Student: The target is retinoic acid receptor responder protein 2: MKRLLITLALCLGALDPGRAELSASQRQGLQVALAEFHQHPPVHWAFRETSVDRATDKPLPAGIFVRLEFKLQQTNCRKEDWKKPECKIKPNGRKRTCLACIKLGSEDRVLGRLVHCPIQTQAPQEPEGHREAQCSRVERAGEDPHGYYFPGQFAFFKALPPD

The starting minibinder is: GEYEKIKKMLNKYYNDKIEFLAKKLEKHGLIYEAMIEVDYALGEEASKEEEEIIYLLHEFMIKRIDAIYEELMKVIRAKKELNQ

Folding the sequences together gives this model.
Amino acid sequence: MKRLLITLALCLGALDPGRAELSASQRQGLQVALAEFHQHPPVHWAFRETSVDRATDKPLPAGIFVRLEFKLQQTNCRKEDWKKPECKIKPNGRKRTCLACIKLGSEDRVLGRLVHCPIQTQAPQEPEGHREAQCSRVERAGEDPHGYYFPGQFAFFKALPPD
Amino acid sequence: GEYEKIKKMLNKYYNDKIEFLAKKLEKHGLIYEAMIEVDYALGEEASKEEEEIIYLLHEFMIKRIDAIYEELMKVIRAKKELNQ
């Protein structure tokens, strides 16, 4: 009931249809993915999402698992300004196709993430089996009490101590 | 008893194997992360050939990481079953 009323209020008050299409968790996951992309040293320009082709979220005991497939395009801003709303899409700017899998814990803590935005415009249109395996590992972040088997800082997992 | 000795030896074997595989997985994860950095660097100026090579390396490393992860999970499950 309260969720339905909140959804209706967002639809009635929203002037930006893209914001009305994503849940709060999906929007948070997108912001995590954009921040992750822009923090990489080789990225010099700000990119903005131009479409969200697929977005799901799934509540789990340890948190909420968010999966996003979206496209980015280069703007006229430097990466430090990626949050600025005045950054305009460059019509012939570089494009990227992204997969993001984010596990959100309490208080917006990120329990695990996979974010990869290759430039390859000829990449397969659907995720391949190994990408699904990577996302399944992010989905399981924080769910296993023997979590030290989630090693690494990049997209796979963070190691947790043994019990 | 004799079973308790065997159980203790198997737990040590599993713990040692888990540590080894977890370190191996972390090393491969760092290599994969470095490949992402190269992808992003080349993406500003990459040729079609460079994009294809990076894609193939990415696919190879993911398959290898998946294999290491699955082996680690098998050992963790075996240890858990031993101690139930």
């Amino acid at each position: 009931m309260k969720r339905l009323l909140i959804t209706l209020a967002l639809c009635l008050g929203a002037l930006d249809p893209g914001r009305a299409e994503l849940s709060a968790s999906q929007r948070q996951g997108l912001q995590v993915a954009l921040a992750e992309f822009h923090q990489h040293p080789p990225v010099h320009w700000a990119f903005r999402e131009t479409s969200v082709d697929r977005a799901t979220d799934k509540p789990l005991p340890a948190g909420i698992f968010v999966r996003l497939e979206f496209k980015l395009q280069q703007t006229n801003c430097r990466k430090e300004d990626w949050k600025k709303p005045e950054c305009k899409i460059k019509p012939n700017g570089r494009k990227r196709t992204c997969l993001a899998c984010i596990k959100l814990g309490s208080e917006d803590r990120v329990l695990g993430r996979l974010v990869h935005c290759p430039i390859q415009t000829q990449a397969p249109q659907e995720p391949e089996g190994h990408r699904e395996a990577q996302c399944s590992r992010v989905e399981r972040a924080g769910e296993d009490p023997h979590g030290y088997y989630f090693p690494g800082q990049f997209a796979f997992f963070k190691a947790l101590p043994p019990d | 008893g004799e079973y308790e000795k065997i159980k203790k030896m198997l737990n040590k074997y599993y713990n040692d194997k888990i540590e080894f595989l977890a370190k191996k997985l972390e090393k491969h994860g760092l290599i994969y992360e470095a490949m992402i950095e190269v992808d992003y660097a080349l993406g500003e100026e990459a040729s079609k050939e460079e994009e294809e090579i990076i894609y193939l390396l990415h696919e190879f490393m993911i398959k290898r990481i998946d294999a290491i992860y699955e082996e680690l999970m098998k050992v963790i499950r075996a240890k858990k079953e031993l101690n139930q």

Tutor: All structures and binding effects here are computational predictions, with no experimental measurements behind them.

Student: In the binder's first helix, L25 only grazes the target's Y149. What does L25->A do?

Tutor: Computed binding is essentially unchanged, so the starting sequence remains the working design. Alanine makes no lasting contact, and the leucine probably contributes little in this pose.

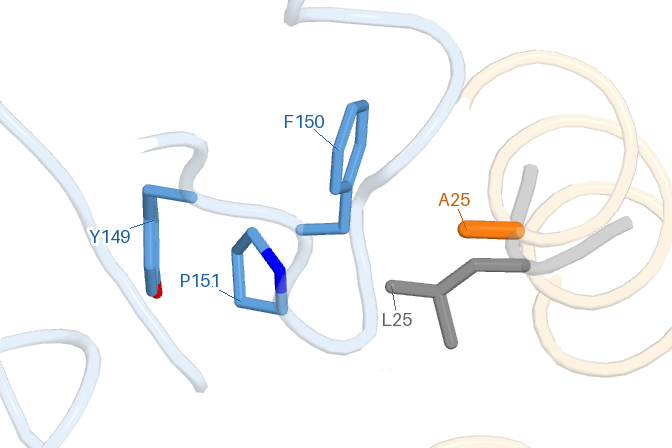
L25->A near target Y149, F150 and P151, with the old side chain gray, the new one orange and target residues blue. Dashes in these pictures mark polar contacts in a single prediction; a bond that most other predictions lack is treated as absent in the text.

Student: The binder's loop residue G43 hydrogen-bonds through its backbone to the target's R94. How about G43->D?

Tutor: Computed binding goes up, and this becomes the working design. The backbone bond persists, while binder E33, D39 and L42 gain contacts with target Q153, R96 and I119, respectively. An acid may suit this positively charged stretch of the target.

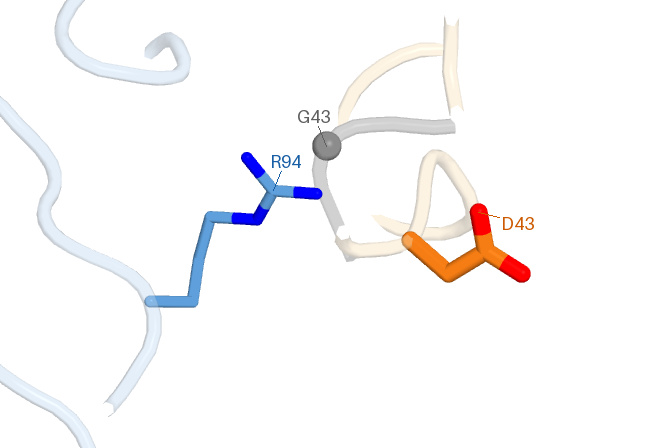
G43->D beside target R94, with the old binder overlaid on the new pose.

Student: Binder L25 now has no consistent partner. What about L25->V?

Tutor: The modelled interaction is about as strong, so leucine stays. Valine rests against the target's Y149, apparently to little benefit.

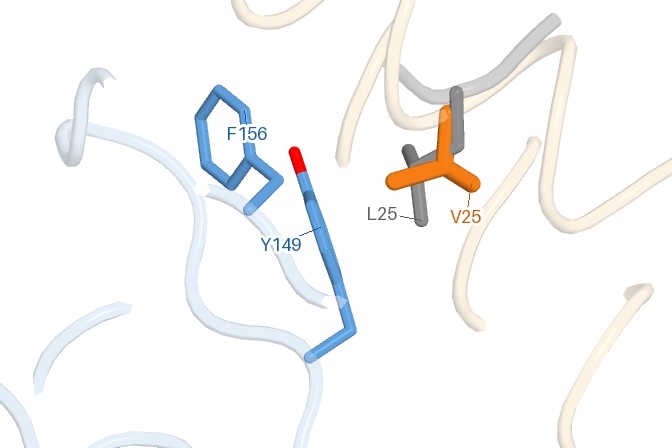
L25->V near target Y149 and F156.

Student: In the binder's second helix, L72 lies against the target's Y148. What happens with L72->D?

Tutor: It is predicted to bind far worse and is dropped. No reliable placement emerges. A short, charged side chain is probably a poor substitute for leucine against an aromatic ring.

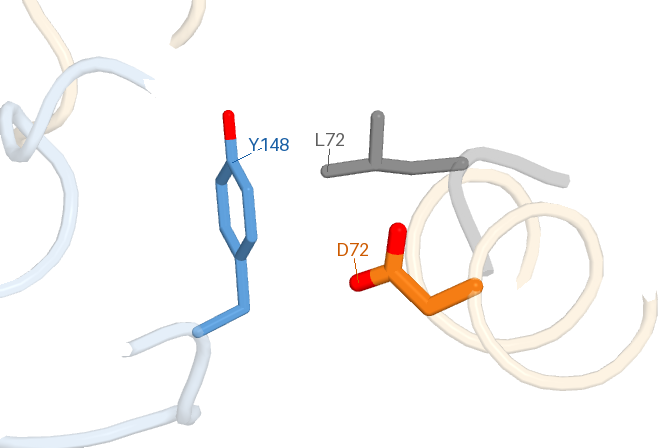
L72->D near target Y148, overlaid on the working design's pose.

Student: Binder E33, in the first helix, touches the target's Q153 and hydrogen-bonds to its backbone. And E33->H?

Tutor: Computed binding holds level, and we keep glutamate. Histidine just brushes the target's H40, suggesting that the bond to Q153 is dispensable.

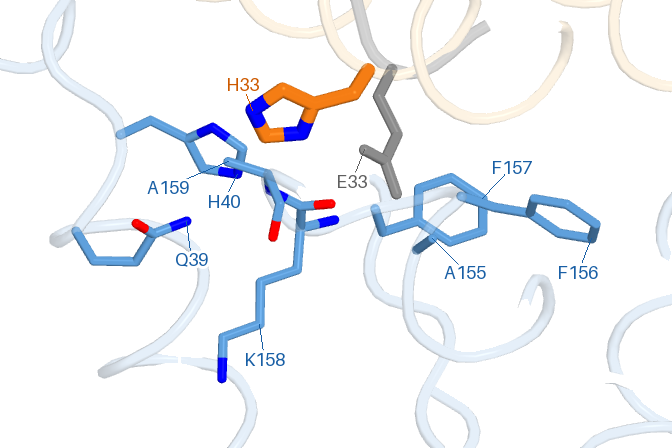
E33->H near target Q39, H40 and F156.

Student: Back in the binder's loop, D43 has its backbone bond to target R94. What does D43->Y give?

Tutor: The modelled interaction gets much weaker, so aspartate stays. The variant has no dependable pose. Since glycine and aspartate both fit, a bulky ring may crowd this spot.

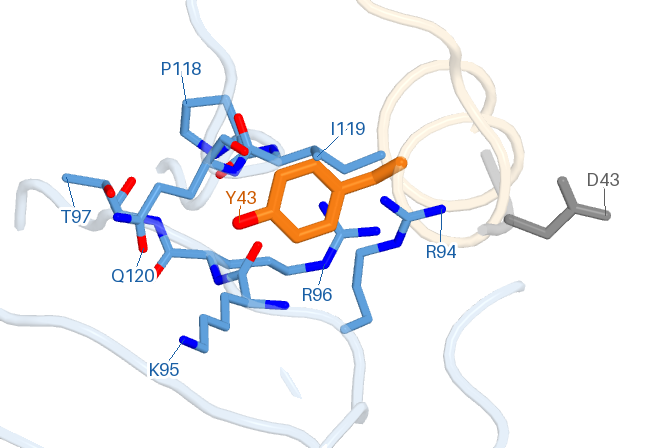
D43->Y near target R94, R96 and I119, overlaid on the working design's pose.

Student: Late in the binder's second helix, K79 lightly touches the target's D163. How does K79->T fare?

Tutor: Computed binding goes down, and we keep lysine. Threonine has no lasting partner, and the binder shifts, losing its contacts from E33 to target Q153 and I36 to target H116 while forming others. Lost charge attraction or threonine's poorer fit in helices might contribute.

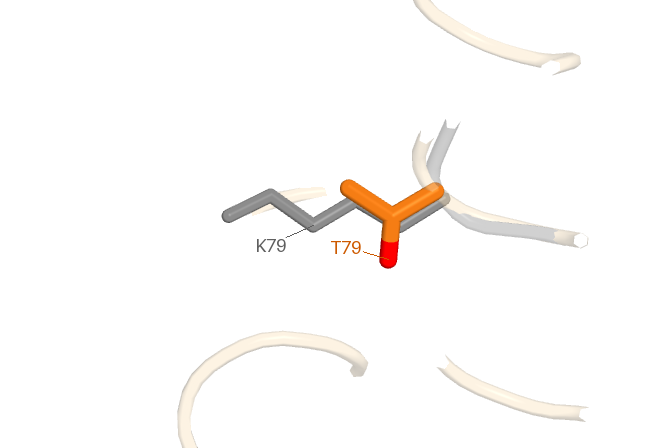
K79->T with the old binder overlaid on the new pose and no target residue close enough to draw.

Student: In the binder's first helix, G29 has no regular partner, while E37 hydrogen-bonds to target H40 and touches H40 and P42. What about G29->S/E37->D?

Tutor: It is predicted to bind about equally well, and neither replacement is kept. Serine skims the target's F150 and F154. Aspartate retains the H40 bond and P42 contact, so the shorter acid seems adequate.

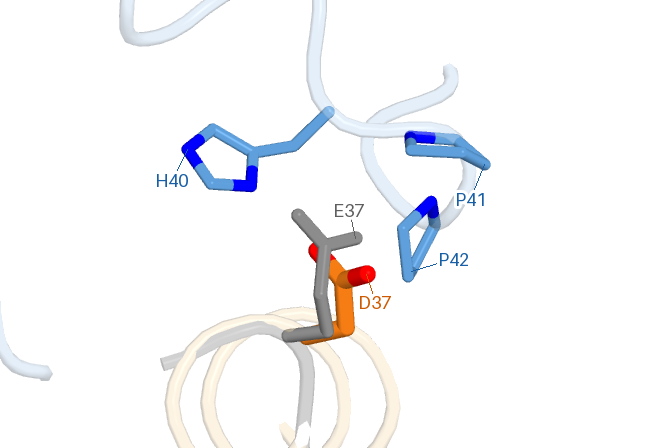
E37->D beside target H40, P41 and P42.

Student: Binder I18, also in the first helix, rests on the target's L160. And I18->V?

Tutor: Computed binding hardly moves, so isoleucine stays. Valine loses that contact and the pose shifts, with gains and losses elsewhere that may cancel out.

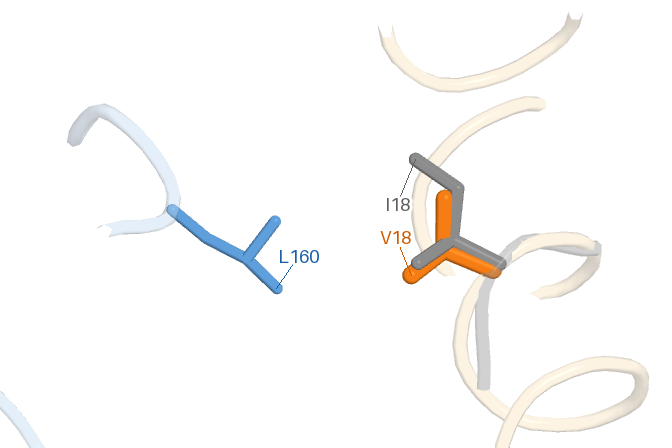
I18->V near target L160, with the old binder overlaid on the new pose.

Student: The binder's loop residue L42 sits against target I119. Its second-helix D66 hydrogen-bonds to target H130 and forms a salt bridge with R137. What does L42->R/D66->L do?

Tutor: Computed binding falls sharply, and the pair is discarded. No convincing complex is predicted. Putting charge against isoleucine or removing arginine's acidic partner could each be costly, but this variant cannot separate them.

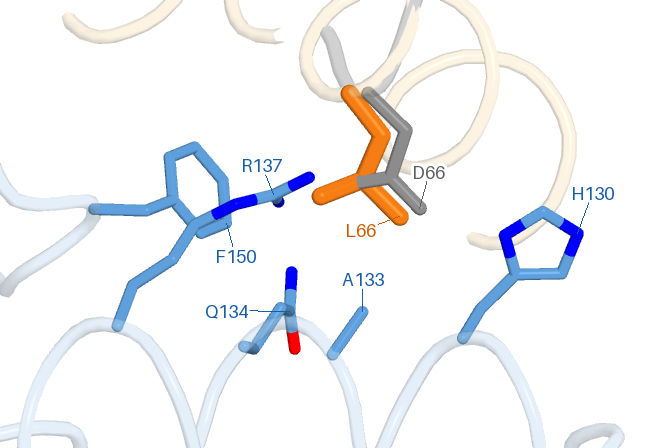
D66->L near target H130, Q134 and R137, overlaid on the working design's pose.

Student: Binder E33 still touches target Q153 and bonds to its backbone. What about reversing the charge with E33->K?

Tutor: That is predicted to bind better and becomes the working design. Lysine only grazes Q153, but binder H58 gains a hydrogen bond to target H116, and binder Y69 meets target F150. The benefit may be indirect, as lysine's own contact doesn't explain it.

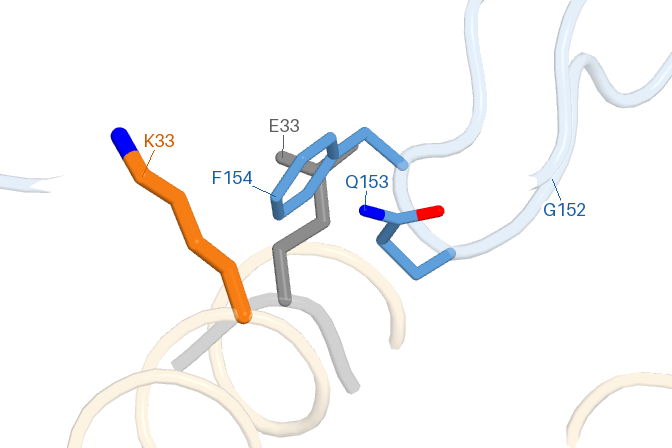
E33->K near target G152, Q153 and F154.

Student: Binder K33 has that light Q153 contact, and E51, in the second helix, forms a salt bridge with target R94 and touches I119. How about K33->W/E51->Q?

Tutor: The modelled interaction gets weaker, so both are left behind. Tryptophan lies against target E36 and H40, while glutamine keeps I119 and hydrogen-bonds to target T121 and Q122. The pose shifts, costing the binder its backbone bonds to target R96. Losing E51's salt bridge may matter, although binder D43 now pairs with R94 and tryptophan could also be responsible.

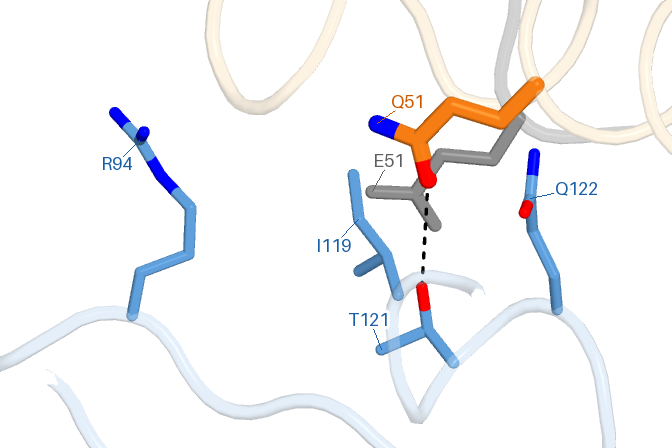
E51->Q near target R94, I119, T121 and Q122.

Student: Binder I18 currently lacks a stable contact. Y55, in the second helix, leans on target P124 and hydrogen-bonds to its backbone. What happens with I18->Y/Y55->F?

Tutor: It is predicted to bind much worse, and neither is kept. The binder's placement becomes uncertain. Phenylalanine lacks the hydroxyl for that bond, but added bulk at position 18 could equally be the cause.

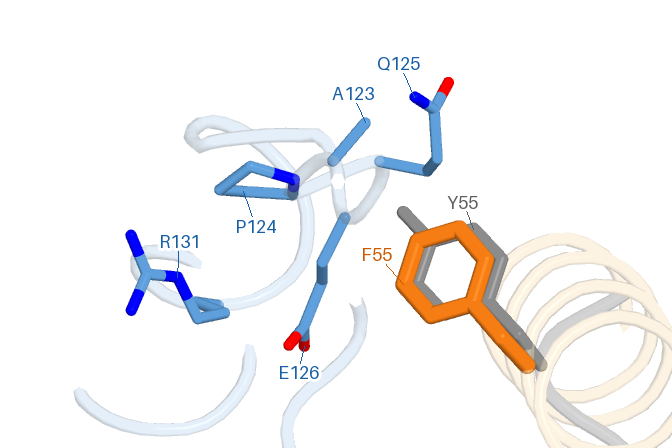
Y55->F near target P124, Q125 and R131, overlaid on the working design's pose.

Student: In the binder's second helix, H58 touches and hydrogen-bonds to target H116, while Y69 contacts target R137, Y149 and F150. And H58->K/Y69->Q?

Tutor: The modelled interaction gets stronger, giving a new working design. Lysine just brushes target H116, P118 and R131. Glutamine hydrogen-bonds to target Q134 and R137, so its amide may suit that polar helix face, though neither replacement is tested alone.

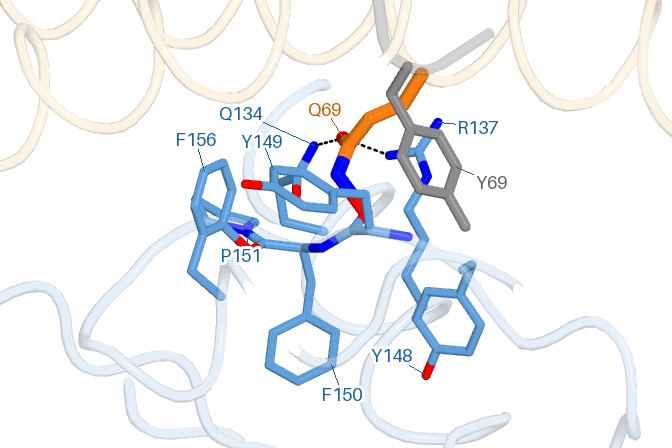
Y69->Q near target Q134, R137, Y149 and F150.

Student: Ending the binder's first helix, A41 grazes target P42. Its loop residue E44 lightly touches target Q74, K90, N92, G93 and R94. What does A41->L/E44->N do?

Tutor: Computed binding goes down steeply, and the pair is dropped. No trustworthy pose is found. Leucine may crowd the proline, or the nearby lysine and arginine may favor an acid at position 44.

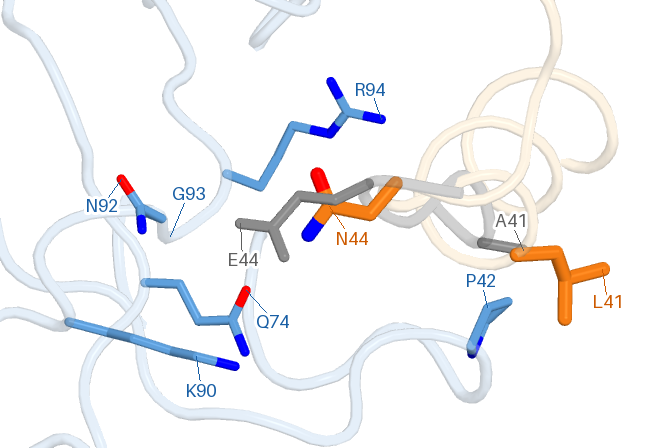
A41->L/E44->N near target P42, K90 and R94, overlaid on the working design's pose.

Student: Binder G29 now skims target F156, and M73, in the second helix, rests against target Y148. How does G29->S/M73->E fare?

Tutor: Computed binding goes up, and both join the working design. Serine hydrogen-bonds to the backbone of target G152. Glutamate forms salt bridges with target R137 and R140, while binder E70 loses its bridge to R137. Charge pairing is a plausible reason. G29->S made no apparent difference alongside E37->D, but that was in another background, so the credit remains unresolved.

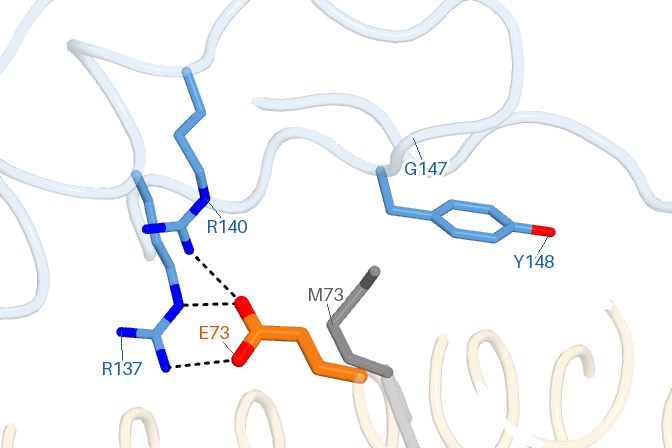
M73->E near target R137, R140 and Y148.

Student: Which design is best overall?

Tutor: This last one, carrying G29->S/E33->K/G43->D/H58->K/Y69->Q/M73->E. It is predicted to bind far better than the start, with a confidently modelled interface.

Its sequence is: GEYEKIKKMLNKYYNDKIEFLAKKLEKHSLIYKAMIEVDYALDEEASKEEEEIIYLLKEFMIKRIDAIQEELEKVIRAKKELNQ

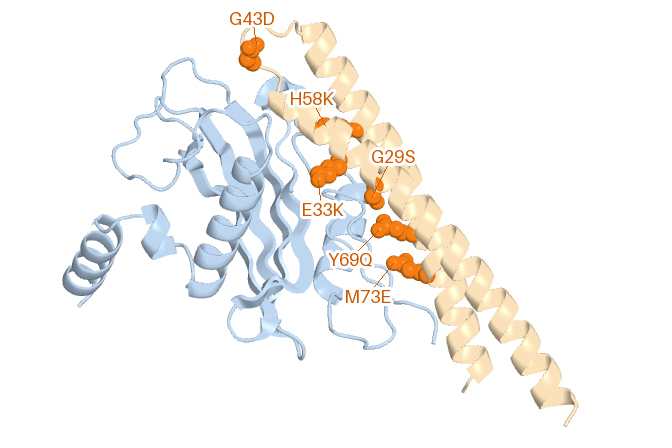
The final complex, with the target pale blue, the binder pale orange and side chains that differ from the start as orange spheres.

Student: So what does this target want from a binder?

Tutor: The predictions favor acids facing its arginines: binder D39 with target R96, E51 with R94, E59 with R131, D66 with R137, and E73 with R137 and R140. Binder Q69 adds hydrogen bonds to target Q134 and R137.

Nonpolar and aromatic side chains complete the modelled interface. Binder Y40 nestles among target F37, H40, V43 and C117, L42 covers I119, and Y55 meets P118 and P124. Binder L72 and I76 lie against target F150 and Y148. These roles are mostly read from the structure or from paired replacements.

Single replacements favor a compact acid at binder position 43, leucine at 72, and lysine at 33 and 79, while positions 18 and 25 tolerate smaller side chains. The predictions argue against a bulky ring at 43, an acid at 72 and threonine at 79. They also warrant caution about enlarging 18 or 41, charging 42, removing Y55's hydroxyl, or neutralizing 44, 51 or 66, though each of those was tried only in a pair.